# A minibinder against Sutterellaceae thioredoxin

Target, thioredoxin from Sutterellaceae: MSDIVHLNDSNYETETAQGVVVVDFWAPWCGPCRALAPHLEAAAQKFDGKLRIAKYNVDEANEYAAKLGIRSIPTLVVYENGQPIQQHVGSMGQSQLEDFLNQFV

Starting binder, 85 residues: NPYYYVSEEALGALSFYSDDEEVKKVAKELLKLKEEERIKYLLSLSREIKKQMAEDLKEFIEENPDVDEDMYKFLEFIEEIVENQ

Co-folded model of the target and the binder:
């Protein structure tokens, strides 16, 4: 259904290079991350064609979390044409997430 | 029950957040163990490691206020163990 890309350290720059890409830094052990996941799935459908949502599992990769100084999860980082332009630390409810994402479309 | 439950979320947070390499290693080792083995392993750790775990977890909670209630309960458990050693 939705096209959420799973990022790792080898595809990160390619996948964030063009358009608006929202990267979710998460881990399976993180309760608030698991609570955010269904909202991201819904948002990926709602914002299809306007922005892309991707996920970066900090248990599986570490280079970009370290480069960005990510010390809390979940953290959403918004890229516009390869440049990080905004981030949000912490989980969000569905309407809060949609309001946040509407800023970038 | 807090004494029979070691919060996986707290262990994950420590493995990610802590600047102390021994705390991160211990947290990862605890995550690999079956739940019934975690309390015994935790109690076997030095007082100093448990103290550092508590300090790091407290700091993480301050920066992440929406964490699971079980994380607060686990912090209390570690702090109590440290004080009684």
């Amino acid at each position: 259904m939705s096209d959420i890309v799973h990022l790792n350290d080898s595809n990160y720059e390619t996948e964030t290079a063009q358009g608006v890409v929202v990267v979710d830094f998460w881990a399976p052990w993180c309760g608030p991350c698991r609570a955010l996941a269904p909202h991201l799935e819904a948002a990926a459908q709602k914002f299809d064609g306007k922005l892309r949502i991707a996920k970066y599992n900090v248990d599986e990769a570490n280079e970009y979390a370290a480069k960005l100084g990510i010390r809390s999860i979940p953290t959403l980082v918004v890229y516009e044409n390869g440049q990080p332009i905004q981030q949000h630390v912490g989980s969000m409810g569905q309407s809060q997430l949609e309001d946040f994402l509407n800023q970038f479309v | 029950n807090p004494y029979y439950y070691v919060s996986e979320e707290a262990l994950g947070a420590l493995s990610f957040y802590s600047d102390d390499e021994e705390v991160k290693k211990v947290a990862k080792e605890l995550l690999k163990l079956k739940e019934e083995e975690r309390i015994k392993y935790l109690l076997s750790l030095s007082r100093e490691i448990k103290k550092q775990m508590a300090e790091d977890l407290k700091e993480f909670i301050e920066e992440n206020p929406d964490v699971d209630e079980d994380m607060y309960k686990f912090l209390e458990f570690i702090e109590e163990i440290v004080e009684n050693q």

The site lay beside the target's active-site cysteines. It comprised a helical segment bearing Gly31, Pro32 and Arg34, and loops bearing Trp29, Val58, Asp59, Ile70 to Ile73, and Ser91.

In the binder's first helix, Glu9 initially rested on target Trp29 and hydrogen-bonded to the Gly31 backbone. Binder Phe16 lay against target Trp29, Val58, Ile70 and Arg71, and binder Tyr17 against Arg71. From a loop, binder Asn64 touched and hydrogen-bonded to target Ser72.

All structures were computed, and every verdict on binding is a prediction from a modeled interface, not a measurement. Each mutant was made from the running best binder and compared with it.

## The first helix and its surroundings

The first mutant changed glutamate 9 to asparagine, phenylalanine 16 to tyrosine, tyrosine 17 to lysine and glutamate 63 to alanine. It was predicted to reduce affinity. No reliable bound arrangement emerged. A hydroxyl on a packed ring, or a lysine beside positively charged target Arg71, may have been costly, while position 63 in helix 4 had only grazed target Ser72.

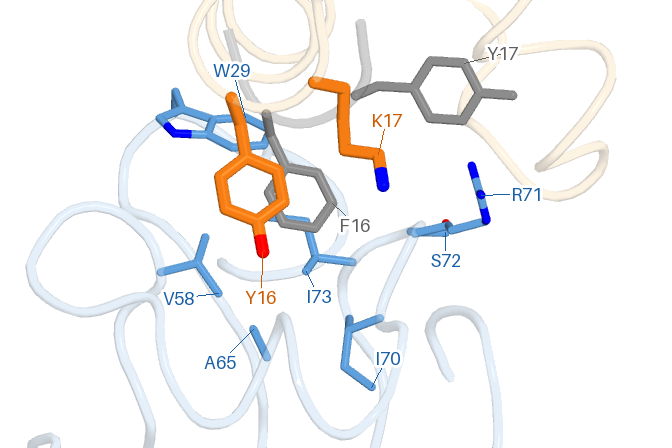
Phenylalanine 16 to tyrosine and tyrosine 17 to lysine near target Trp29, Val58 and Arg71, with old side chains gray, new ones orange and target residues blue. In every panel, a dashed line is a polar contact in that particular model; the discussion ignores those that don't recur across predictions.

Glutamate 9 to aspartate, phenylalanine 16 to threonine, phenylalanine 60 to asparagine and aspartate 66 to glutamate together behaved as a compromised binder in the model. Its placement was uncertain. Phe60 in helix 4 and Asp66 in the loop had scarcely reached the target, so losing the ring at 16 was a plausible, though not isolated, cause.

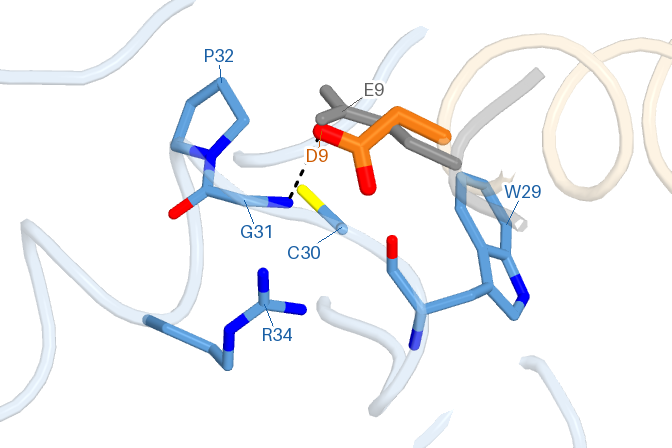
Glutamate 9 to aspartate near target Trp29, Gly31 and Arg34.

Following glutamate 9 to phenylalanine, tyrosine 17 to aspartate, phenylalanine 60 to tryptophan and asparagine 64 to leucine, the binder was predicted to bind more weakly. It could not be docked with confidence. The new side chains at 9 and 64 could not form the hydrogen bonds their predecessors had made to target Gly31 and Ser72.

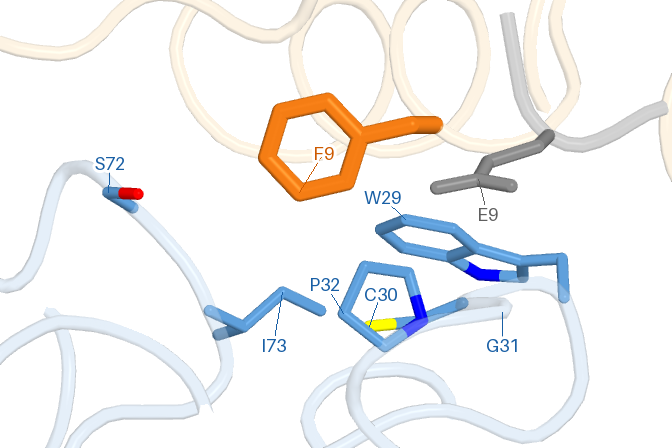
Glutamate 9 to phenylalanine near target Trp29, Gly31 and Pro32.

Glutamate 9 to leucine with phenylalanine 16 to lysine was a predicted setback. Again no dependable complex formed. A polar contact had been removed and a charge placed against a largely hydrophobic patch, and either could have hurt. The starting design remained the running best.

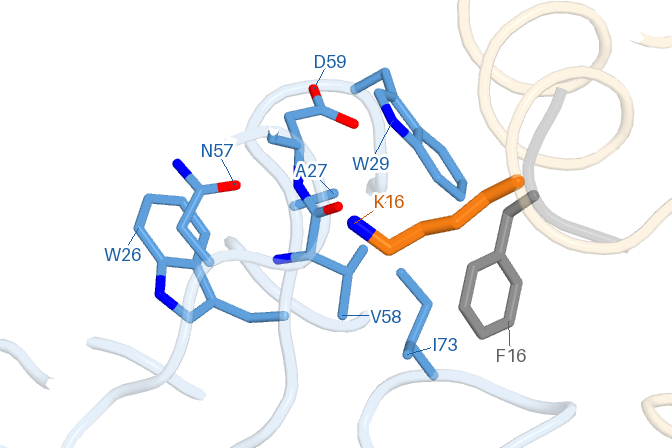
Phenylalanine 16 to lysine, overlaid on the earlier design's pose, near target Trp29, Val58 and Asp59.

For phenylalanine 16 to tryptophan alone, the predicted effect on affinity was strongly beneficial. The new ring kept target Trp29, Val58 and Arg71 as neighbors and touched Ile73 in place of Ile70. The broader indole probably filled this patch better. This mutant became the running best, and in its model binder Glu9 formed a salt bridge with target Arg34 while binder Phe60 leaned on Trp29.

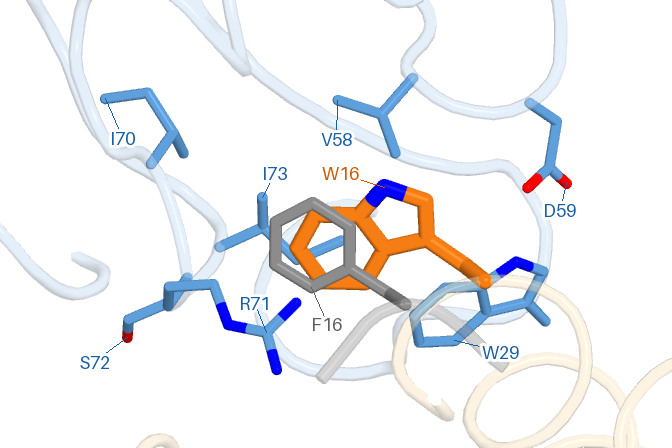
Phenylalanine 16 to tryptophan among target Trp29, Val58, Ile70, Arg71 and Ile73.

## The Arg71 to Ile73 loop and the adjoining patch

Glutamate 63 to glutamine with asparagine 64 to proline appeared, in the model, to impair binding severely. The backbone at 63 lost its hydrogen bond to target Ser72. Asn64 had bonded to Ser72 and the backbone of target Arg71 and Ile73, whereas proline offered a backbone bond to Ser72 and contact with Val89. Binder Trp16 newly touched target Ser72 and binder Pro65 touched Gly90, apparently without making up for the lost polar network.

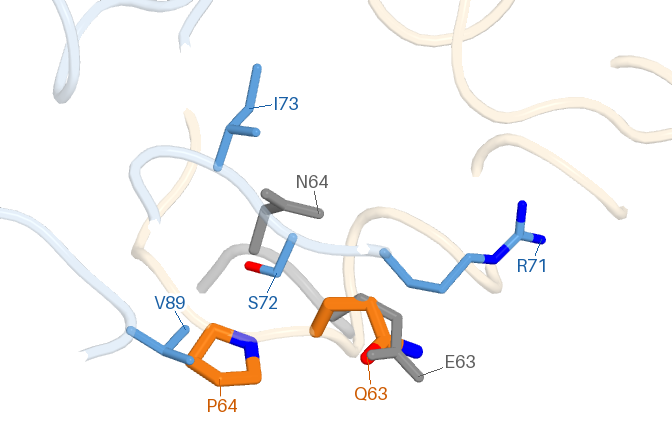
Asparagine 64 to proline and glutamate 63 to glutamine beside target Arg71, Ser72, Ile73 and Val89.

Glycine 12 to tyrosine with tryptophan 16 to valine was predicted to be sharply affinity-reducing. The model found no convincing placement. Valine is too small to cover the indole's patch, and tyrosine added bulk where the first helix passed close to target Trp29.

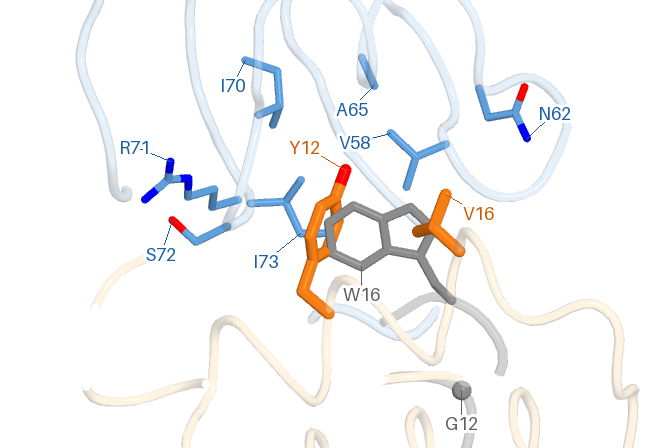
Tryptophan 16 to valine and glycine 12 to tyrosine, with target Val58, Ile70, Arg71 and Ile73.

Phenylalanine 60 to glutamate with asparagine 64 to serine behaved as a badly compromised binder in the prediction. Its bound position was unresolved. An acid had replaced the ring against target Trp29, and serine was probably too short to reproduce asparagine's hydrogen bonds.

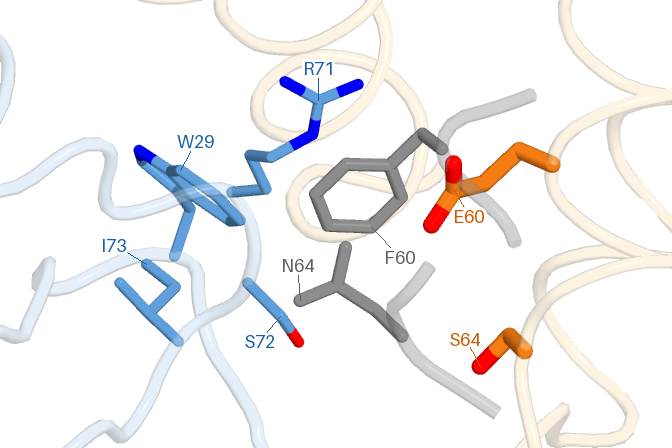
Asparagine 64 to serine and phenylalanine 60 to glutamate near target Trp29, Arg71, Ser72 and Ile73.

## Around Trp29 and Arg34

Following phenylalanine 60 to leucine alone, the binder was expected to bind far more weakly. It no longer docked reliably. Since leucine is also hydrophobic, the size or flat face of phenylalanine seemed to matter against target Trp29.

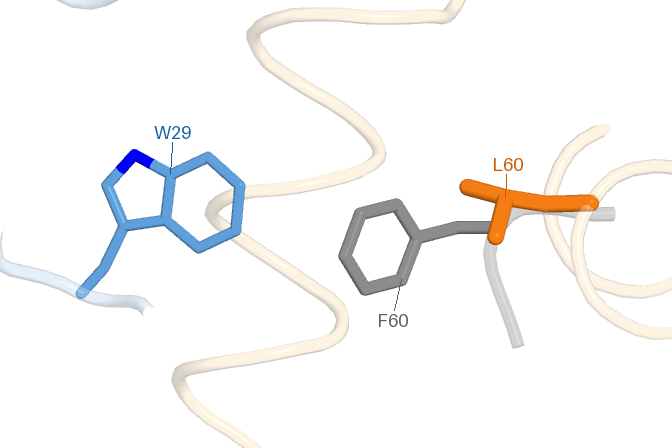
Phenylalanine 60 to leucine beside target Trp29.

Glutamate 9 to histidine was a major predicted setback. Histidine still lay on target Trp29, and binder Trp16 gained contact with Ser72, but the salt bridge to target Arg34 became a hydrogen bond. This suggested that Arg34 favored a negatively charged partner.

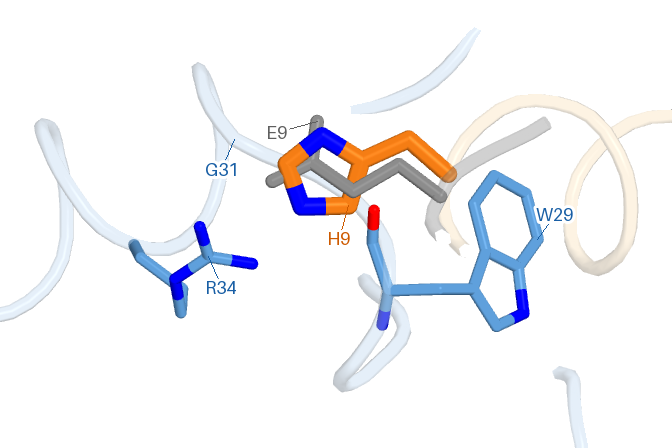
Glutamate 9 to histidine near target Trp29, Gly31 and Arg34.

For glutamate 8 to tyrosine with asparagine 64 to aspartate, the computed effect on affinity was strongly detrimental. No trustworthy complex was obtained. Glu8, in the first helix, had merely brushed target Trp29. Aspartate resembles asparagine in shape but cannot donate side-chain hydrogen bonds to backbone carbonyls, which made position 64 the likelier culprit.

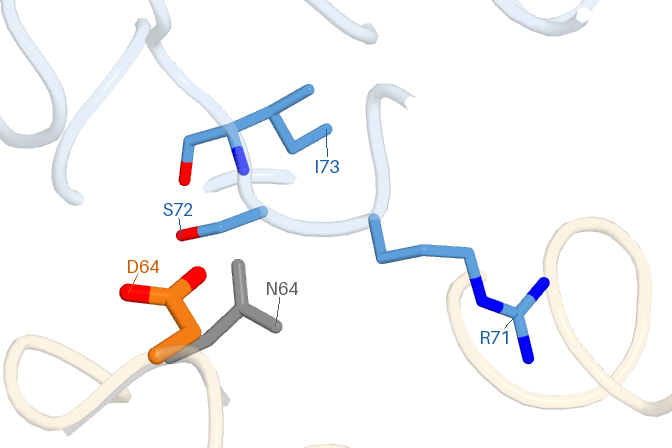
Asparagine 64 to aspartate, overlaid on the earlier design's pose, beside target Arg71, Ser72 and Ile73.

Glycine 12 to methionine appeared to impair predicted binding greatly. Methionine lay against target Trp29, which glycine had only skimmed, so the contacts did not explain the loss. A side chain here may have crowded the helix's approach.

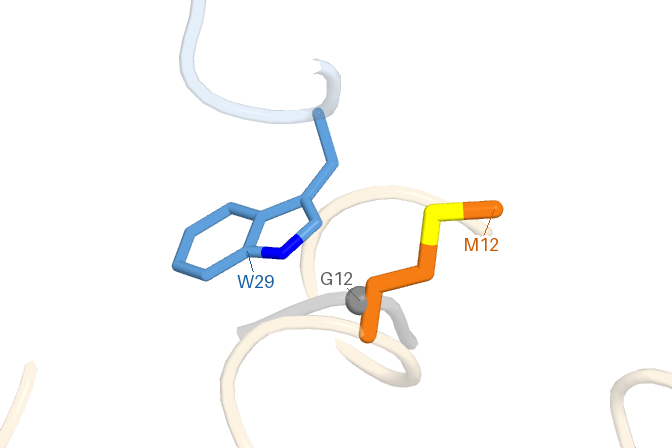
Glycine 12 to methionine beside target Trp29.

Glutamate 9 to aspartate, leucine 14 to isoleucine, tyrosine 17 to phenylalanine and glutamate 63 to leucine were together predicted to enhance affinity. Asp9 kept the contact with target Trp29 and the salt bridge to Arg34. Phe17 still lay on target Arg71 and bonded to it through the backbone, as Leu63 still bonded to Ser72. Ile14, in the first helix, made no lasting target contact. The preserved contacts did not explain the gain, and no single change could be credited. All were carried into the new running best.

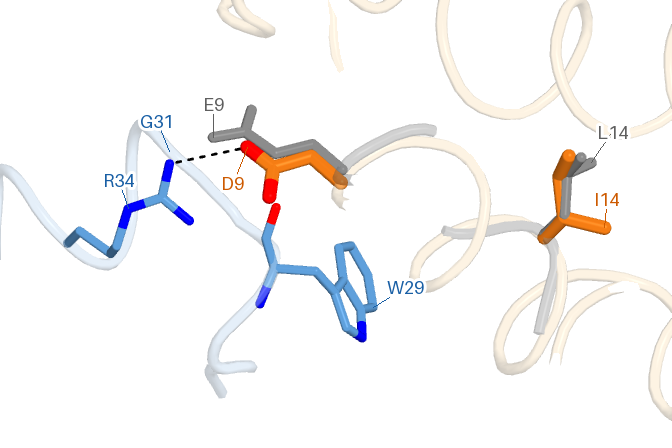
Glutamate 9 to aspartate and leucine 14 to isoleucine, with target Trp29, Gly31 and Arg34.

Phenylalanine 60 to methionine behaved as a much poorer binder in the model. Methionine did not hold the contact with target Trp29. As with leucine, a nonaromatic hydrophobic side chain seemed an inadequate substitute.

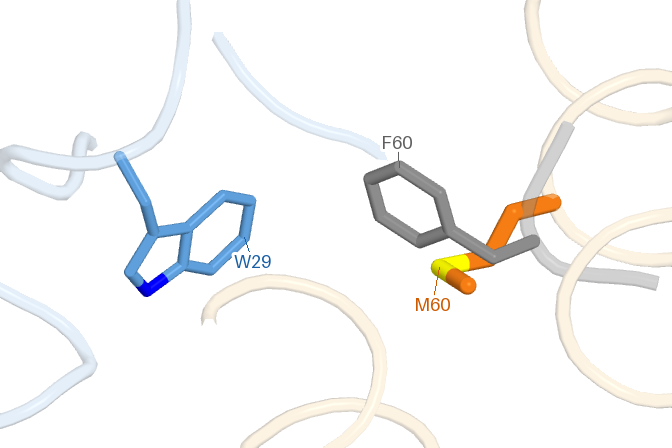
Phenylalanine 60 to methionine beside target Trp29.

Following aspartate 9 to glutamate and alanine 13 to phenylalanine, predicted binding was far weaker. Phe13 touched target Trp29 as alanine had, but Glu9 left Trp29 and Arg34 for Cys30. Binder Gly12 and Phe17 lost their backbone bonds to target Trp29 and Arg71, respectively, and binder Phe60 came off Trp29, although Trp16 gained contact with Ser72. Glutamate had suited position 9 earlier, so the bulky ring at 13 had probably displaced the helix.

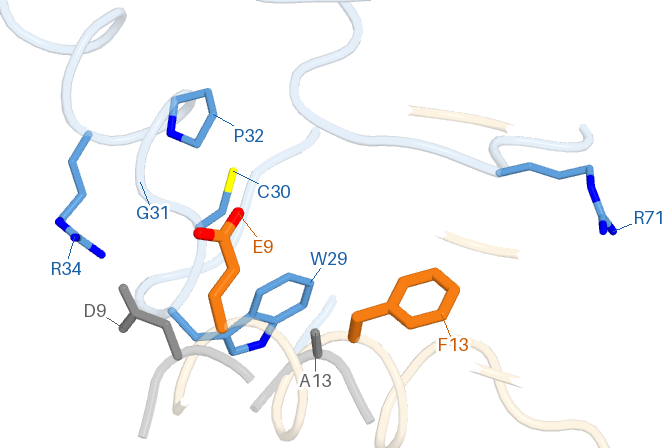
Aspartate 9 to glutamate and alanine 13 to phenylalanine near target Trp29, Cys30, Arg34 and Arg71.

## Outer positions and the central patch

Arginine 47 to tyrosine with phenylalanine 77 to isoleucine was a predicted improvement. These positions, in helices 4 and 5, had no stable target contact before or after, and binder Gly12 lost its backbone bond to target Trp29. The contacts therefore left the gain unexplained, though an effect through the binder's own fold was possible. Both changes entered the running best.

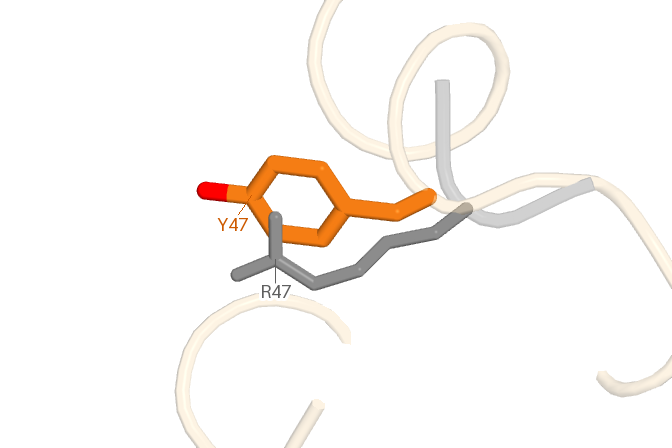
Arginine 47 to tyrosine, with no target residue near enough to draw.

For tyrosine 41 to glutamate, essentially no effect on affinity was expected. Neither side chain engaged the target from this position in helix 3. Binder Gly12 regained its backbone bond to target Trp29, suggesting that this bond counted for little. The change was not kept.

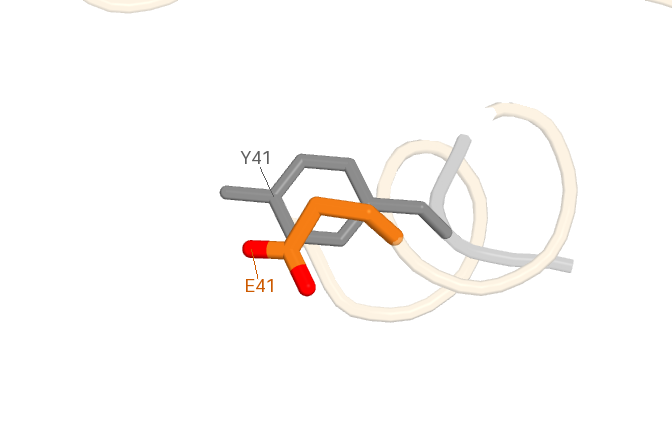
Tyrosine 41 to glutamate, with no target residue within drawing range.

Glycine 12 to tyrosine, tryptophan 16 to leucine, phenylalanine 17 to glutamate and asparagine 64 to leucine together appeared to impair modeled binding heavily. The binder had no credible docked position. It had gained bulk beside target Trp29, lost both rings that lay on Arg71, and lost the amide bonded to Ser72 and Ile73. Their separate costs could not be judged.

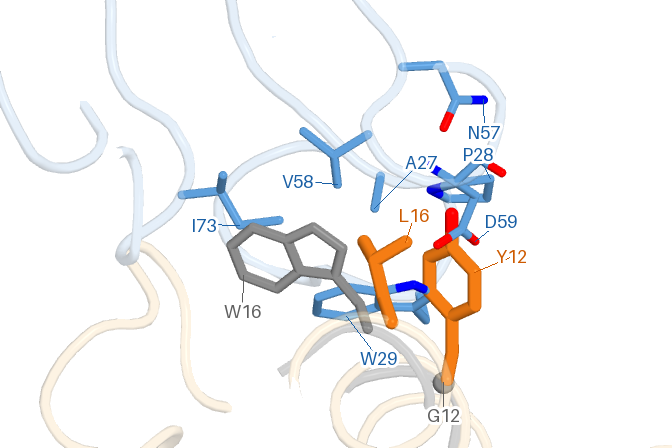
Tryptophan 16 to leucine and glycine 12 to tyrosine, overlaid on the earlier design's pose, near target Trp29, Val58 and Ile73.

Tryptophan 16 to methionine with methionine 71 to isoleucine was predicted to be strongly affinity-reducing. The complex was again poorly defined. Binder Met71, in helix 5, had only grazed target Trp29, whereas Trp16 had spanned target Trp29, Val58, Ile70, Arg71 and Ile73. Losing the indole was the more plausible cause.

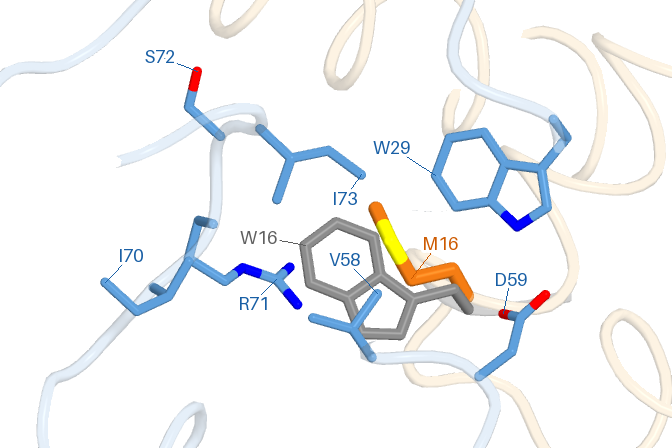
Tryptophan 16 to methionine, overlaid on the earlier design's pose, among target Trp29, Val58, Ile70, Arg71 and Ile73.

## What the target wants from a binder

The best design overall was: NPYYYVSEDALGAISWFSDDEEVKKVAKELLKLKEEERIKYLLSLSYEIKKQMAEDLKEFIELNPDVDEDMYKFLEIIEEIVENQ

It differed from the start by Asp9, Ile14, Trp16, Phe17, Tyr47, Leu63 and Ile77. It was predicted to bind far better, with a confidently modeled interface.

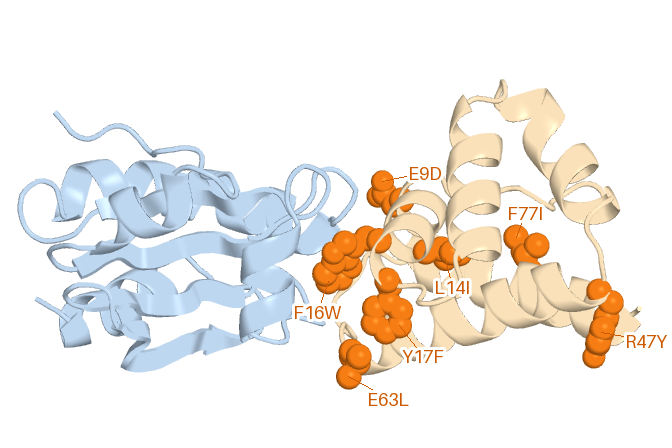
The final complex, with the target pale blue, the binder pale orange and side chains differing from the start as orange spheres.

The predictions favored tryptophan at binder position 16, covering the patch between target Trp29, Val58 and the Ile70 to Ile73 loop. This was the only gain traced to a single change. They also favored phenylalanine at 60 against target Trp29, an acid at 9 to pair with target Arg34, and small residues at 12 and probably 13.

Along the target's Arg71 to Ile73 loop, the favored designs kept an aromatic ring at binder position 17 and asparagine at 64, although neither position was tested alone. In the final model, binder Asp19 and Asp68 also formed salt bridges with target Arg71 and Arg34, respectively, and binder Asp66 rested on target Pro32. The individual value of these contacts was unknown.

The predictions argued against nonaromatic residues at binder positions 16 and 60, losing the charge at 9, adding bulk at 12 or 13, and giving up the amide at 64.